# Fitting a minibinder to an Ounavirinae phage protein

How can a small protein grip a surface that mixes greasy side chains with charged ones? The target, a phage protein from Ounavirinae, offers aliphatic patches, tyrosine rings and arginines close together. A binder must cover the nonpolar parts without leaving polar groups buried and unpaired.

Target sequence: MKDLIEKHERPIYLLYKPRKTLYYVSSTGIMIKQNDDLWVTGASYISTADGKVYARPYEMFNKENWEVLDRKQALEMIKKGEITL

Starting binder, 84 residues: QPPALIPIFLPIGPGKLLVVRIDVNNNATVAIATSSDGRRWDERVIARIPNLTDDEVNEIAQVGARNDLDGMRELLERHYRARQ

The two are predicted to dock like this:
């Protein structure tokens, strides 16, 4: 997931498949403190439904539940009614 | 405020943000957001740029992702003027 998110040309989106929720990736390569002495890289993302901002380490994006979409793919899903609002 | 397909926030000064929101129809709003306390933000729309092409939208998003404020201002001015 890290390589897909970091190397993909912007704009990019994250689909959370279990709920069909769509998120705009706002920042990549951000430093996230997991424990007192550990910093890991991750991404921040914004819900297209309500505008709430989230962040997580890259290792917390698994391919079973998460998919990276480009803008065209995201729009196609929205037009087909496949995204939870 | 309604959610946007592409929400971009660029700092422009203490308590000030340049805000670019692009909807599903490729219409952009450009606003200045101000706050005195960092908690409540008032947005004032300063321009609307309708009917951007997909390539123009992608370019705006890429400039925003680089946090390139000068590049963003130049790009937004160019697309705004092209539609006058």
């Amino acid at each position: 997931m890290k390589d897909l998110i970091e190397k993909h040309e912007r704009p990019i989106y994250l689909l959370y498949k279990p709920r069909k929720t769509l998120y705009y990736v706002s920042s990549t390569g951000i430093m996230i403190k997991q424990n007192d002495d550990l910093w890991v890289t991750g991404a921040s993302y914004i819900s297209t439904a309500d505008g709430k901002v989230y962040a997580r380490p890259y290792e917390m994006f698994n391919k079973e539940n998460w998919e990276v979409l480009d803008r065209k793919q995201a729009l196609e899903m929205i037009k087909k009614g496949e995204i939870t609002l | 405020q309604p959610p946007a397909l592409i929400p971009i926030f660029l700092p422009i000064g203490p308590g000030k943000l340049l805000v670019v929101r692009i909807d599903v129809n490729n219409n952009a709003t450009v606003a200045i957001a101000t706050s005195s306390d960092g908690r409540r933000w008032d947005e004032r729309v300063i321009a609307r740029i309708p009917n951007l092409t997909d390539d123009e939208v992608n370019e705006i998003a890429q400039v925003g992702a680089r946090n390139d404020l000068d590049g963003m201002r130049e790009l937004l001015e160019r697309h705004y003027r092209a539609r006058q």

All structures and binding outcomes here are computed predictions of the interface, not measurements.

The starting binder lays its first strand against target Pro11, Tyr13, Tyr24 and Ile46, while its first helix meets target Arg10, Pro11 and Arg71. Each candidate is made from the parent, the best design so far, and replaces it only if predicted to bind better.

## Candidate 1

Problem: Identify the impact of Val24Trp on predicted binding strength.

Solution: Predicted strength decreases. Binder Val24, in a loop, rests against Leu75 and Ile78 of a target helix. Tryptophan keeps only Ile78, suggesting that its broad, rigid ring fits this aliphatic patch poorly.

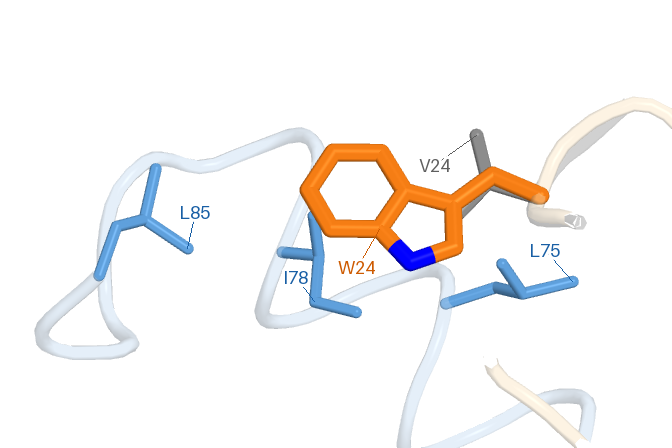
Val24Trp near target Leu75, Ile78 and Leu85, with the old side chain gray, the new one orange and target residues blue. These views use one predicted model apiece and draw its polar contacts as dashes; the description keeps to bonds found in a majority of the models.

## Candidate 2

Problem: Report the expected binding outcome of Leu5Ala + Ile6Val + Val24Ile + Gln62Ala.

Solution: Likely much impaired, with no reliable bound arrangement. In the parent, Leu5 covers target Tyr13 and Leu75, Ile6 covers target Pro11 and Tyr24, and Gln62 hydrogen-bonds to target Glu9 and the Arg10 backbone. Shortening all three plausibly removes too much, though no single substitution can be blamed.

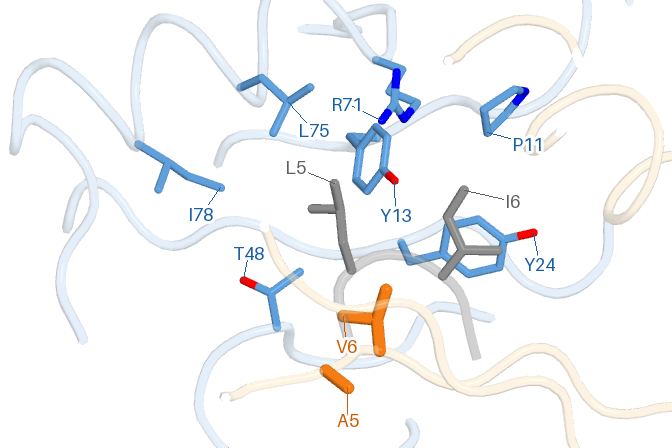
Leu5Ala and Ile6Val, laid onto the parent's pose, near target Pro11, Tyr13, Tyr24 and Leu75.

## Candidate 3

Problem: If you tried Leu5Thr + Ile6Leu + Val24Leu + Asn58Val, what would you anticipate for binding?

Solution: A steep predicted decline, and the binder cannot be placed with confidence. Threonine brings a short, polar side chain where Leu5 covered nonpolar surface. That may be costly, but binder Ile6 and Asn58, both against target Pro11, change too, as does Val24.

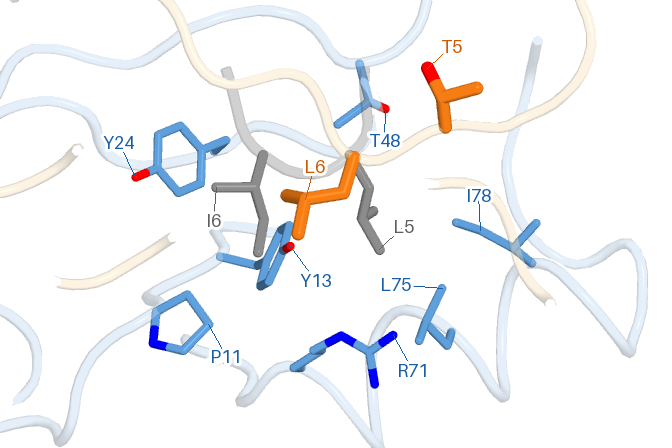
Leu5Thr and Ile6Leu near target Pro11, Tyr13, Tyr24 and Leu75.

## Candidate 4

Problem: Does Ile6Tyr + Pro7Tyr + Ala61Phe show enhanced predicted affinity over the parent?

Solution: No, greatly diminished, with no trustworthy complex. The original side chains sit against target Pro11, Tyr24 and Ile46. Three aromatic rings arriving together may overcrowd that area.

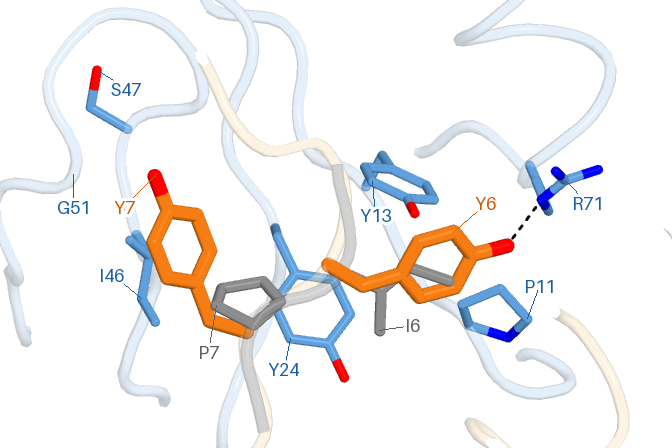
Ile6Tyr and Pro7Tyr near target Pro11, Tyr24 and Ile46.

## Candidate 5

Problem: Identify the impact of Pro7Ser on predicted binding strength.

Solution: Predicted strength decreases. Binder Pro7 nestles against target Tyr24 and Ile46, which serine only grazes. The hydrogen bond from binder Gln62 to target Glu9 also disappears. Position 7 seems to need more nonpolar surface than serine offers.

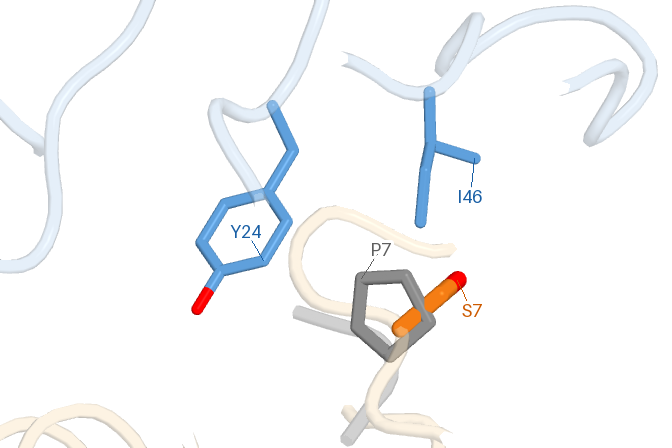
Pro7Ser beside target Tyr24 and Ile46.

## Candidate 6

Problem: Report the expected binding outcome of Ala4Ser + Ile6Glu + Pro7Leu + Val24Ile.

Solution: Likely improved, and this becomes the parent. Glu6 gives up target Pro11 but hydrogen-bonds to target Tyr13 and forms a salt bridge with Arg71. Leu7 holds target Ile46, Ile24 holds target Leu75, and Ser4 remains peripheral. Binder Leu5 shifts from target Tyr13 toward Arg71 and Ile78, losing its backbone hydrogen bond. This candidate alone cannot apportion the credit.

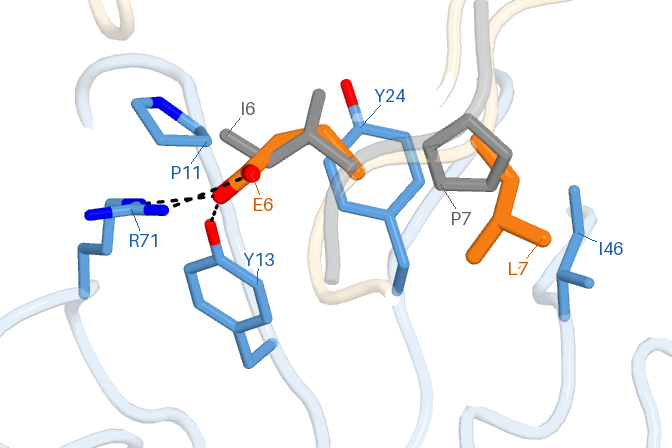
Ile6Glu and Pro7Leu among target Tyr13, Tyr24, Ile46 and Arg71.

## Candidate 7

Problem: If you tried Pro3Met + Ile8Gln + Gln62Glu, what would you anticipate for binding?

Solution: A large predicted decline. Met3 reaches target Thr48, Ile78 and Leu85, and Gln8 adds a hydrogen bond to target Tyr24. Glu62, however, loses the bond to the target's Arg10 backbone, perhaps because a carboxylate cannot donate a hydrogen bond as an amide can. The cause is not isolated, but added contacts evidently guarantee nothing.

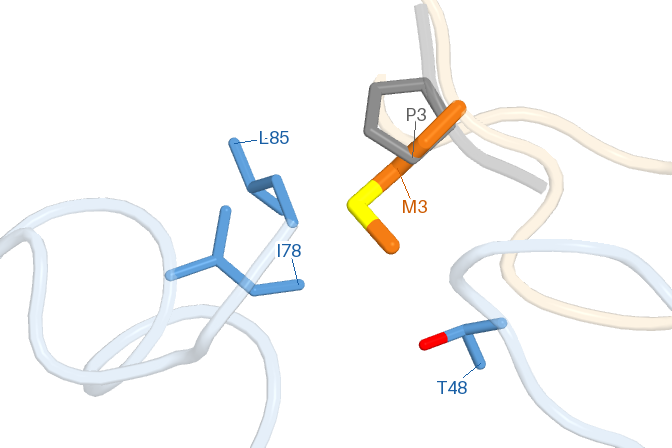
Pro3Met beside target Thr48, Ile78 and Leu85.

## Candidate 8

Problem: Does Ser4Ala + Glu6Ile + Ile24Val show enhanced predicted affinity over the parent?

Solution: No, diminished. These reversions leave Leu7 as the only change from the start. Ile6 returns to target Pro11, giving up the polar links to target Tyr13 and Arg71, and Val24 regains target Ile78. Leu7 alone apparently cannot match the parent.

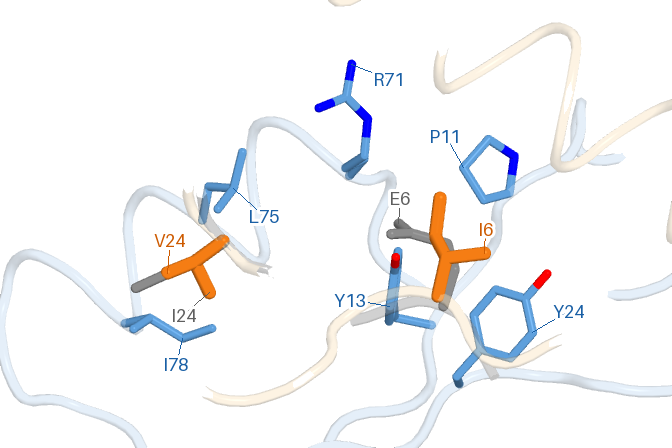
Glu6Ile and Ile24Val near target Pro11, Tyr13, Arg71, Leu75 and Ile78.

## Candidate 9

Problem: Identify the impact of Glu6Ile on predicted binding strength.

Solution: Predicted strength is essentially unaffected, so Glu6 stays. The salt bridge goes, but Ile6 covers target Pro11 and binder Leu5 recovers its backbone bond to target Tyr13, apparently an even trade. Candidate 8's decline therefore points to Ser4Ala, Ile24Val or both. Position 24 is the likelier cause, since position 4 hardly meets the target.

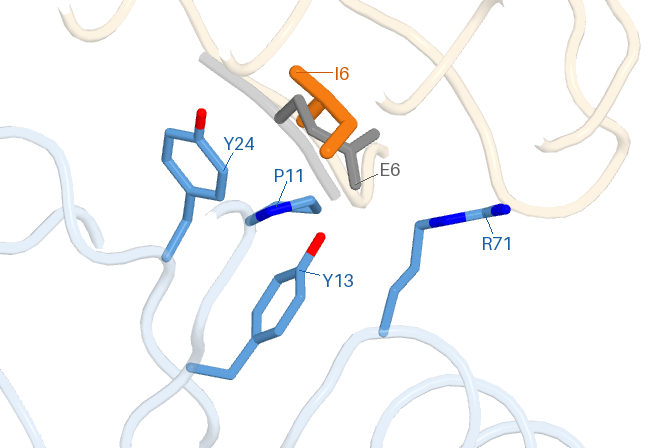
Glu6Ile among target Pro11, Tyr13, Tyr24 and Arg71.

## Candidate 10

Problem: Report the expected binding outcome of Asp54Glu.

Solution: Likely comparable, so Asp54 stays. On the binder's helix, aspartate forms a salt bridge with target Arg71, whereas the longer glutamate only brushes target Lys72. The bridge seems dispensable here, perhaps because binder Glu6 also pairs with Arg71.

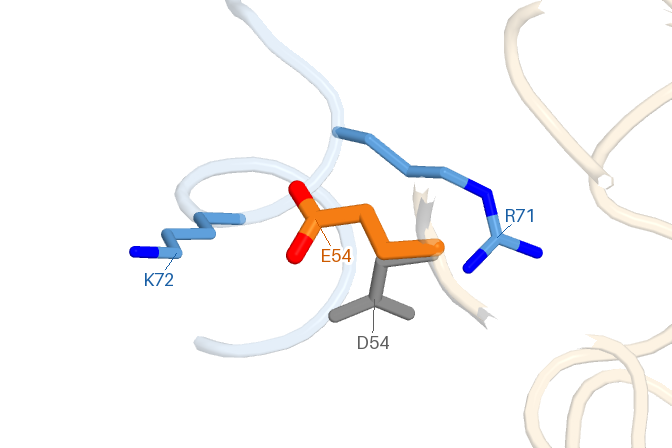
Asp54Glu near target Arg71 and Lys72.

## Candidate 11

Problem: If you tried Glu6Trp + Ile24Val + Ala61Pro + Ala65Arg, what would you anticipate for binding?

Solution: A severe predicted decline, leaving the binding mode uncertain. Trp6 could crowd the strand interface, Pro61 could disrupt the binder's helix, and Arg65 puts positive charge where alanine touched target Arg10. Any of these may contribute.

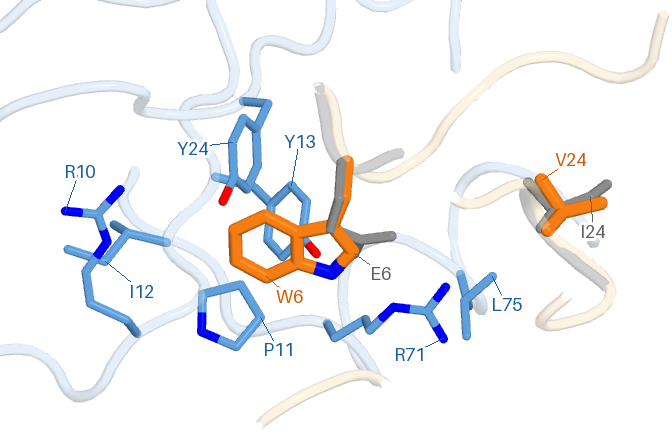
Glu6Trp and Ile24Val, laid onto the parent's pose, near target Tyr13, Tyr24, Arg71 and Leu75.

## Candidate 12

Problem: Does Ala65Trp show enhanced predicted affinity over the parent?

Solution: No, diminished. Tryptophan keeps alanine's contact with target Arg10 and extends to target Ser26, while binder Pro3 gains target Leu85. These contacts do not explain the decline.

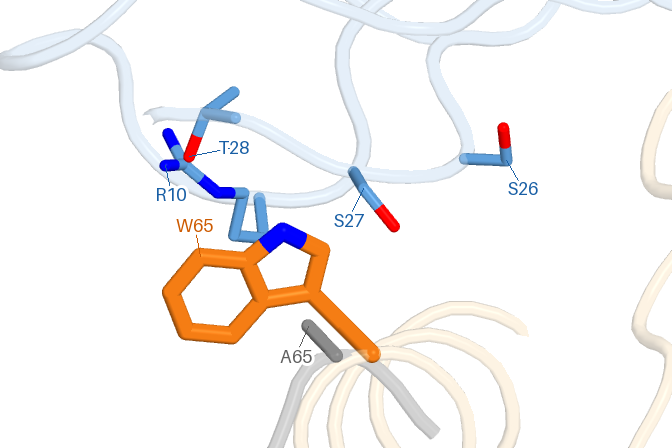
Ala65Trp beside target Arg10, Ser26, Ser27 and Thr28.

## Candidate 13

Problem: Identify the impact of Glu6Gln + Leu7Phe + Val57Ile + Ala61Gly on predicted binding strength.

Solution: Predicted strength decreases. Phe7 spreads onto target Tyr24 and Thr48, and Ile57 keeps target Arg71. Gln6 loses the salt bridge, though Candidate 9 tolerated that loss. Gly61 and binder Asn58 both leave target Pro11, so a looser helix is a plausible, unproven cause.

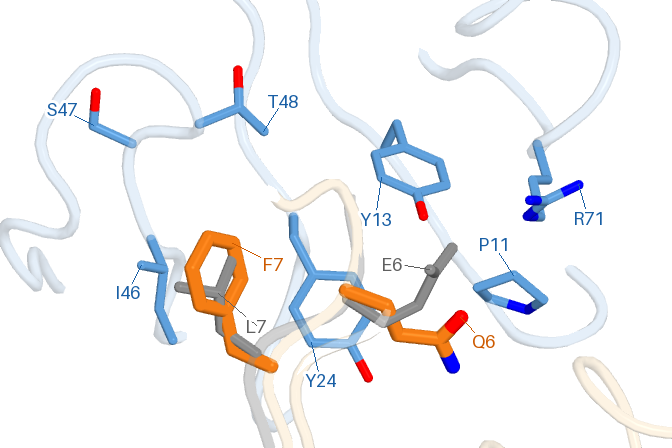
Glu6Gln and Leu7Phe near target Pro11, Tyr24, Ile46, Thr48 and Arg71.

## Candidate 14

Problem: Report the expected binding outcome of Pro3Glu.

Solution: Likely impaired. Binder Pro3 only skims target Thr48, and glutamate finds no lasting partner. Binder Leu5 also loses target Ile78, and Ile8 loses target Tyr24. Proline's rigidity may help position the neighboring strand.

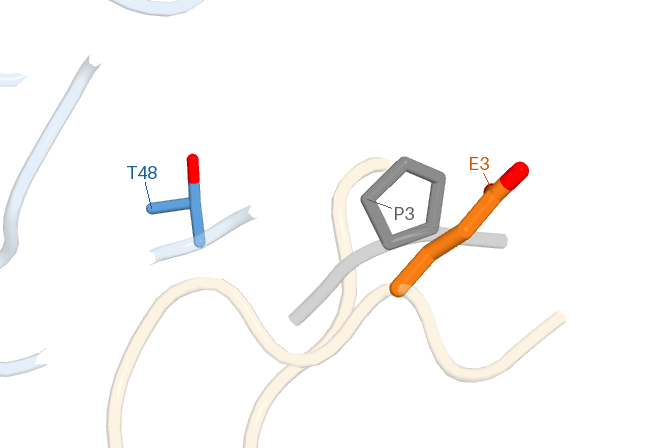
Pro3Glu near target Thr48.

## Candidate 15

Problem: If you tried Leu5Ile + Ile8Val + Ala65Phe, what would you anticipate for binding?

Solution: A predicted improvement, making this the parent. Ile5, whose branched shape suits a strand, keeps target Arg71 and Leu75 and trades Ile78 for Tyr13 and Thr48. Val8 recedes from target Tyr24, while binder Phe9 gains target Val53. Phe65 lies across target Arg10, Ser26, Ser27 and Thr28. It may fit better than tryptophan did, but its contribution is not isolated.

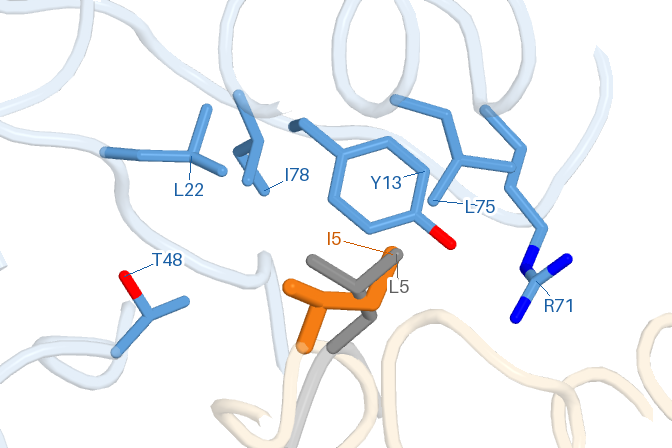
Leu5Ile among target Tyr13, Thr48, Arg71, Leu75 and Ile78.

## Candidate 16

Problem: Does Ala61Asp show enhanced predicted affinity over the parent?

Solution: Yes, enhanced, and Asp61 is carried forward. Alanine touched only target Pro11. Aspartate keeps that contact, forms a salt bridge with target Arg10 and hydrogen-bonds to target Tyr24, so its short carboxylate seems well matched to this spot. Binder Ile5 gains a backbone bond to target Tyr13 and reaches Ala74 and Ile78, while binder Glu6 releases Tyr13 and Arg71.

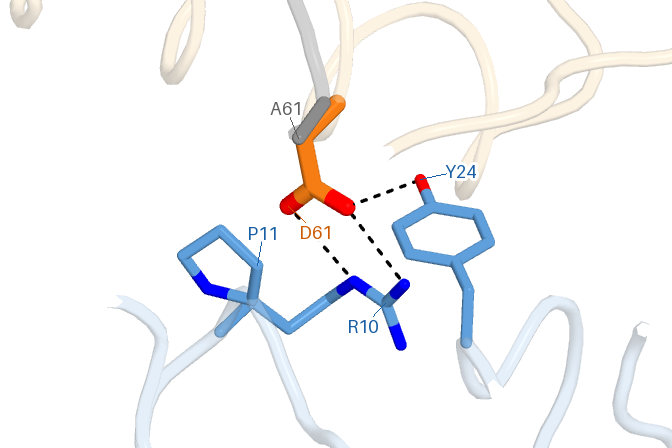
Ala61Asp beside target Arg10, Pro11 and Tyr24.

## Candidate 17

Problem: Identify the impact of Ile5Arg + Leu7Ile + Phe9Tyr + Arg21Phe on predicted binding strength.

Solution: Predicted strength falls sharply, and no dependable complex emerges. Arg5 puts charge where isoleucine covered a largely nonpolar patch, making it a leading suspect. Binder Leu7 and Phe9, both against target Ile46, also change, as does the peripheral Arg21, so blame remains uncertain.

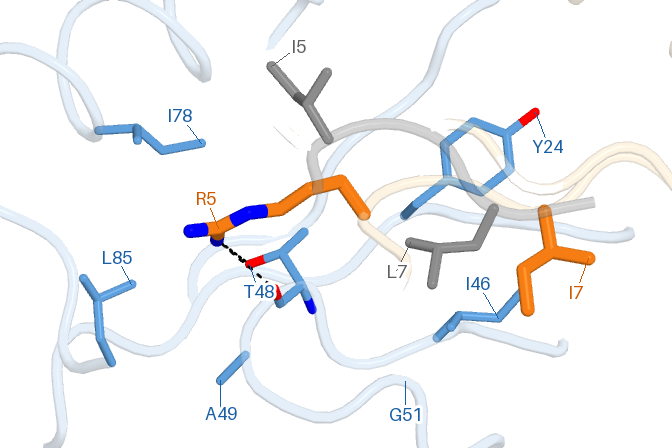
Ile5Arg and Leu7Ile near target Ile46, Thr48, Ile78 and Leu85.

## The overall best design

Candidate 16 has a confidently modelled interface and is predicted to bind far better than the start. It carries Ala4Ser + Leu5Ile + Ile6Glu + Pro7Leu + Ile8Val + Val24Ile + Ala61Asp + Ala65Phe.

Final sequence: QPPSIELVFLPIGPGKLLVVRIDINNNATVAIATSSDGRRWDERVIARIPNLTDDEVNEIDQVGFRNDLDGMRELLERHYRARQ

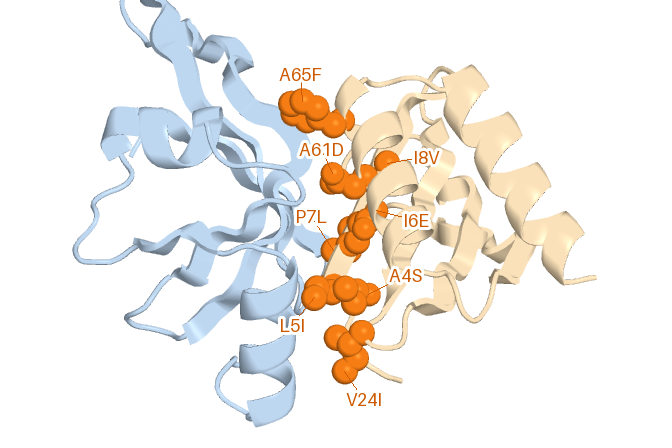
The final complex, with the target pale blue, the binder pale orange and side chains that differ from the start as orange spheres.

## What this target wants from a binder

The predictions favor a nonpolar binder strand, with Ile5 against target Tyr13, Ala74, Leu75 and Ile78, and Leu7 and Phe9 around target Ile46. Binder Pro3 and Ile24 flank target Ile78, while position 6 accepts glutamate or isoleucine.

On the binder's helix, the clearest single predicted gain is Asp61, pairing with target Arg10 and Tyr24. Phe65 covers target Arg10 nearby, although it was never tried alone. Binder Asn26, Asp54 and Val57 meet target Arg71, but the Asp54 salt bridge appeared expendable when tested.

The predictions disfavor tryptophan at binder positions 24 and 65, serine at 7 and glutamate at 3. With less certainty, they argue against small, polar or charged residues at 5, losing the Gln62 amide, glycine or proline at 61, and several large rings crowded together.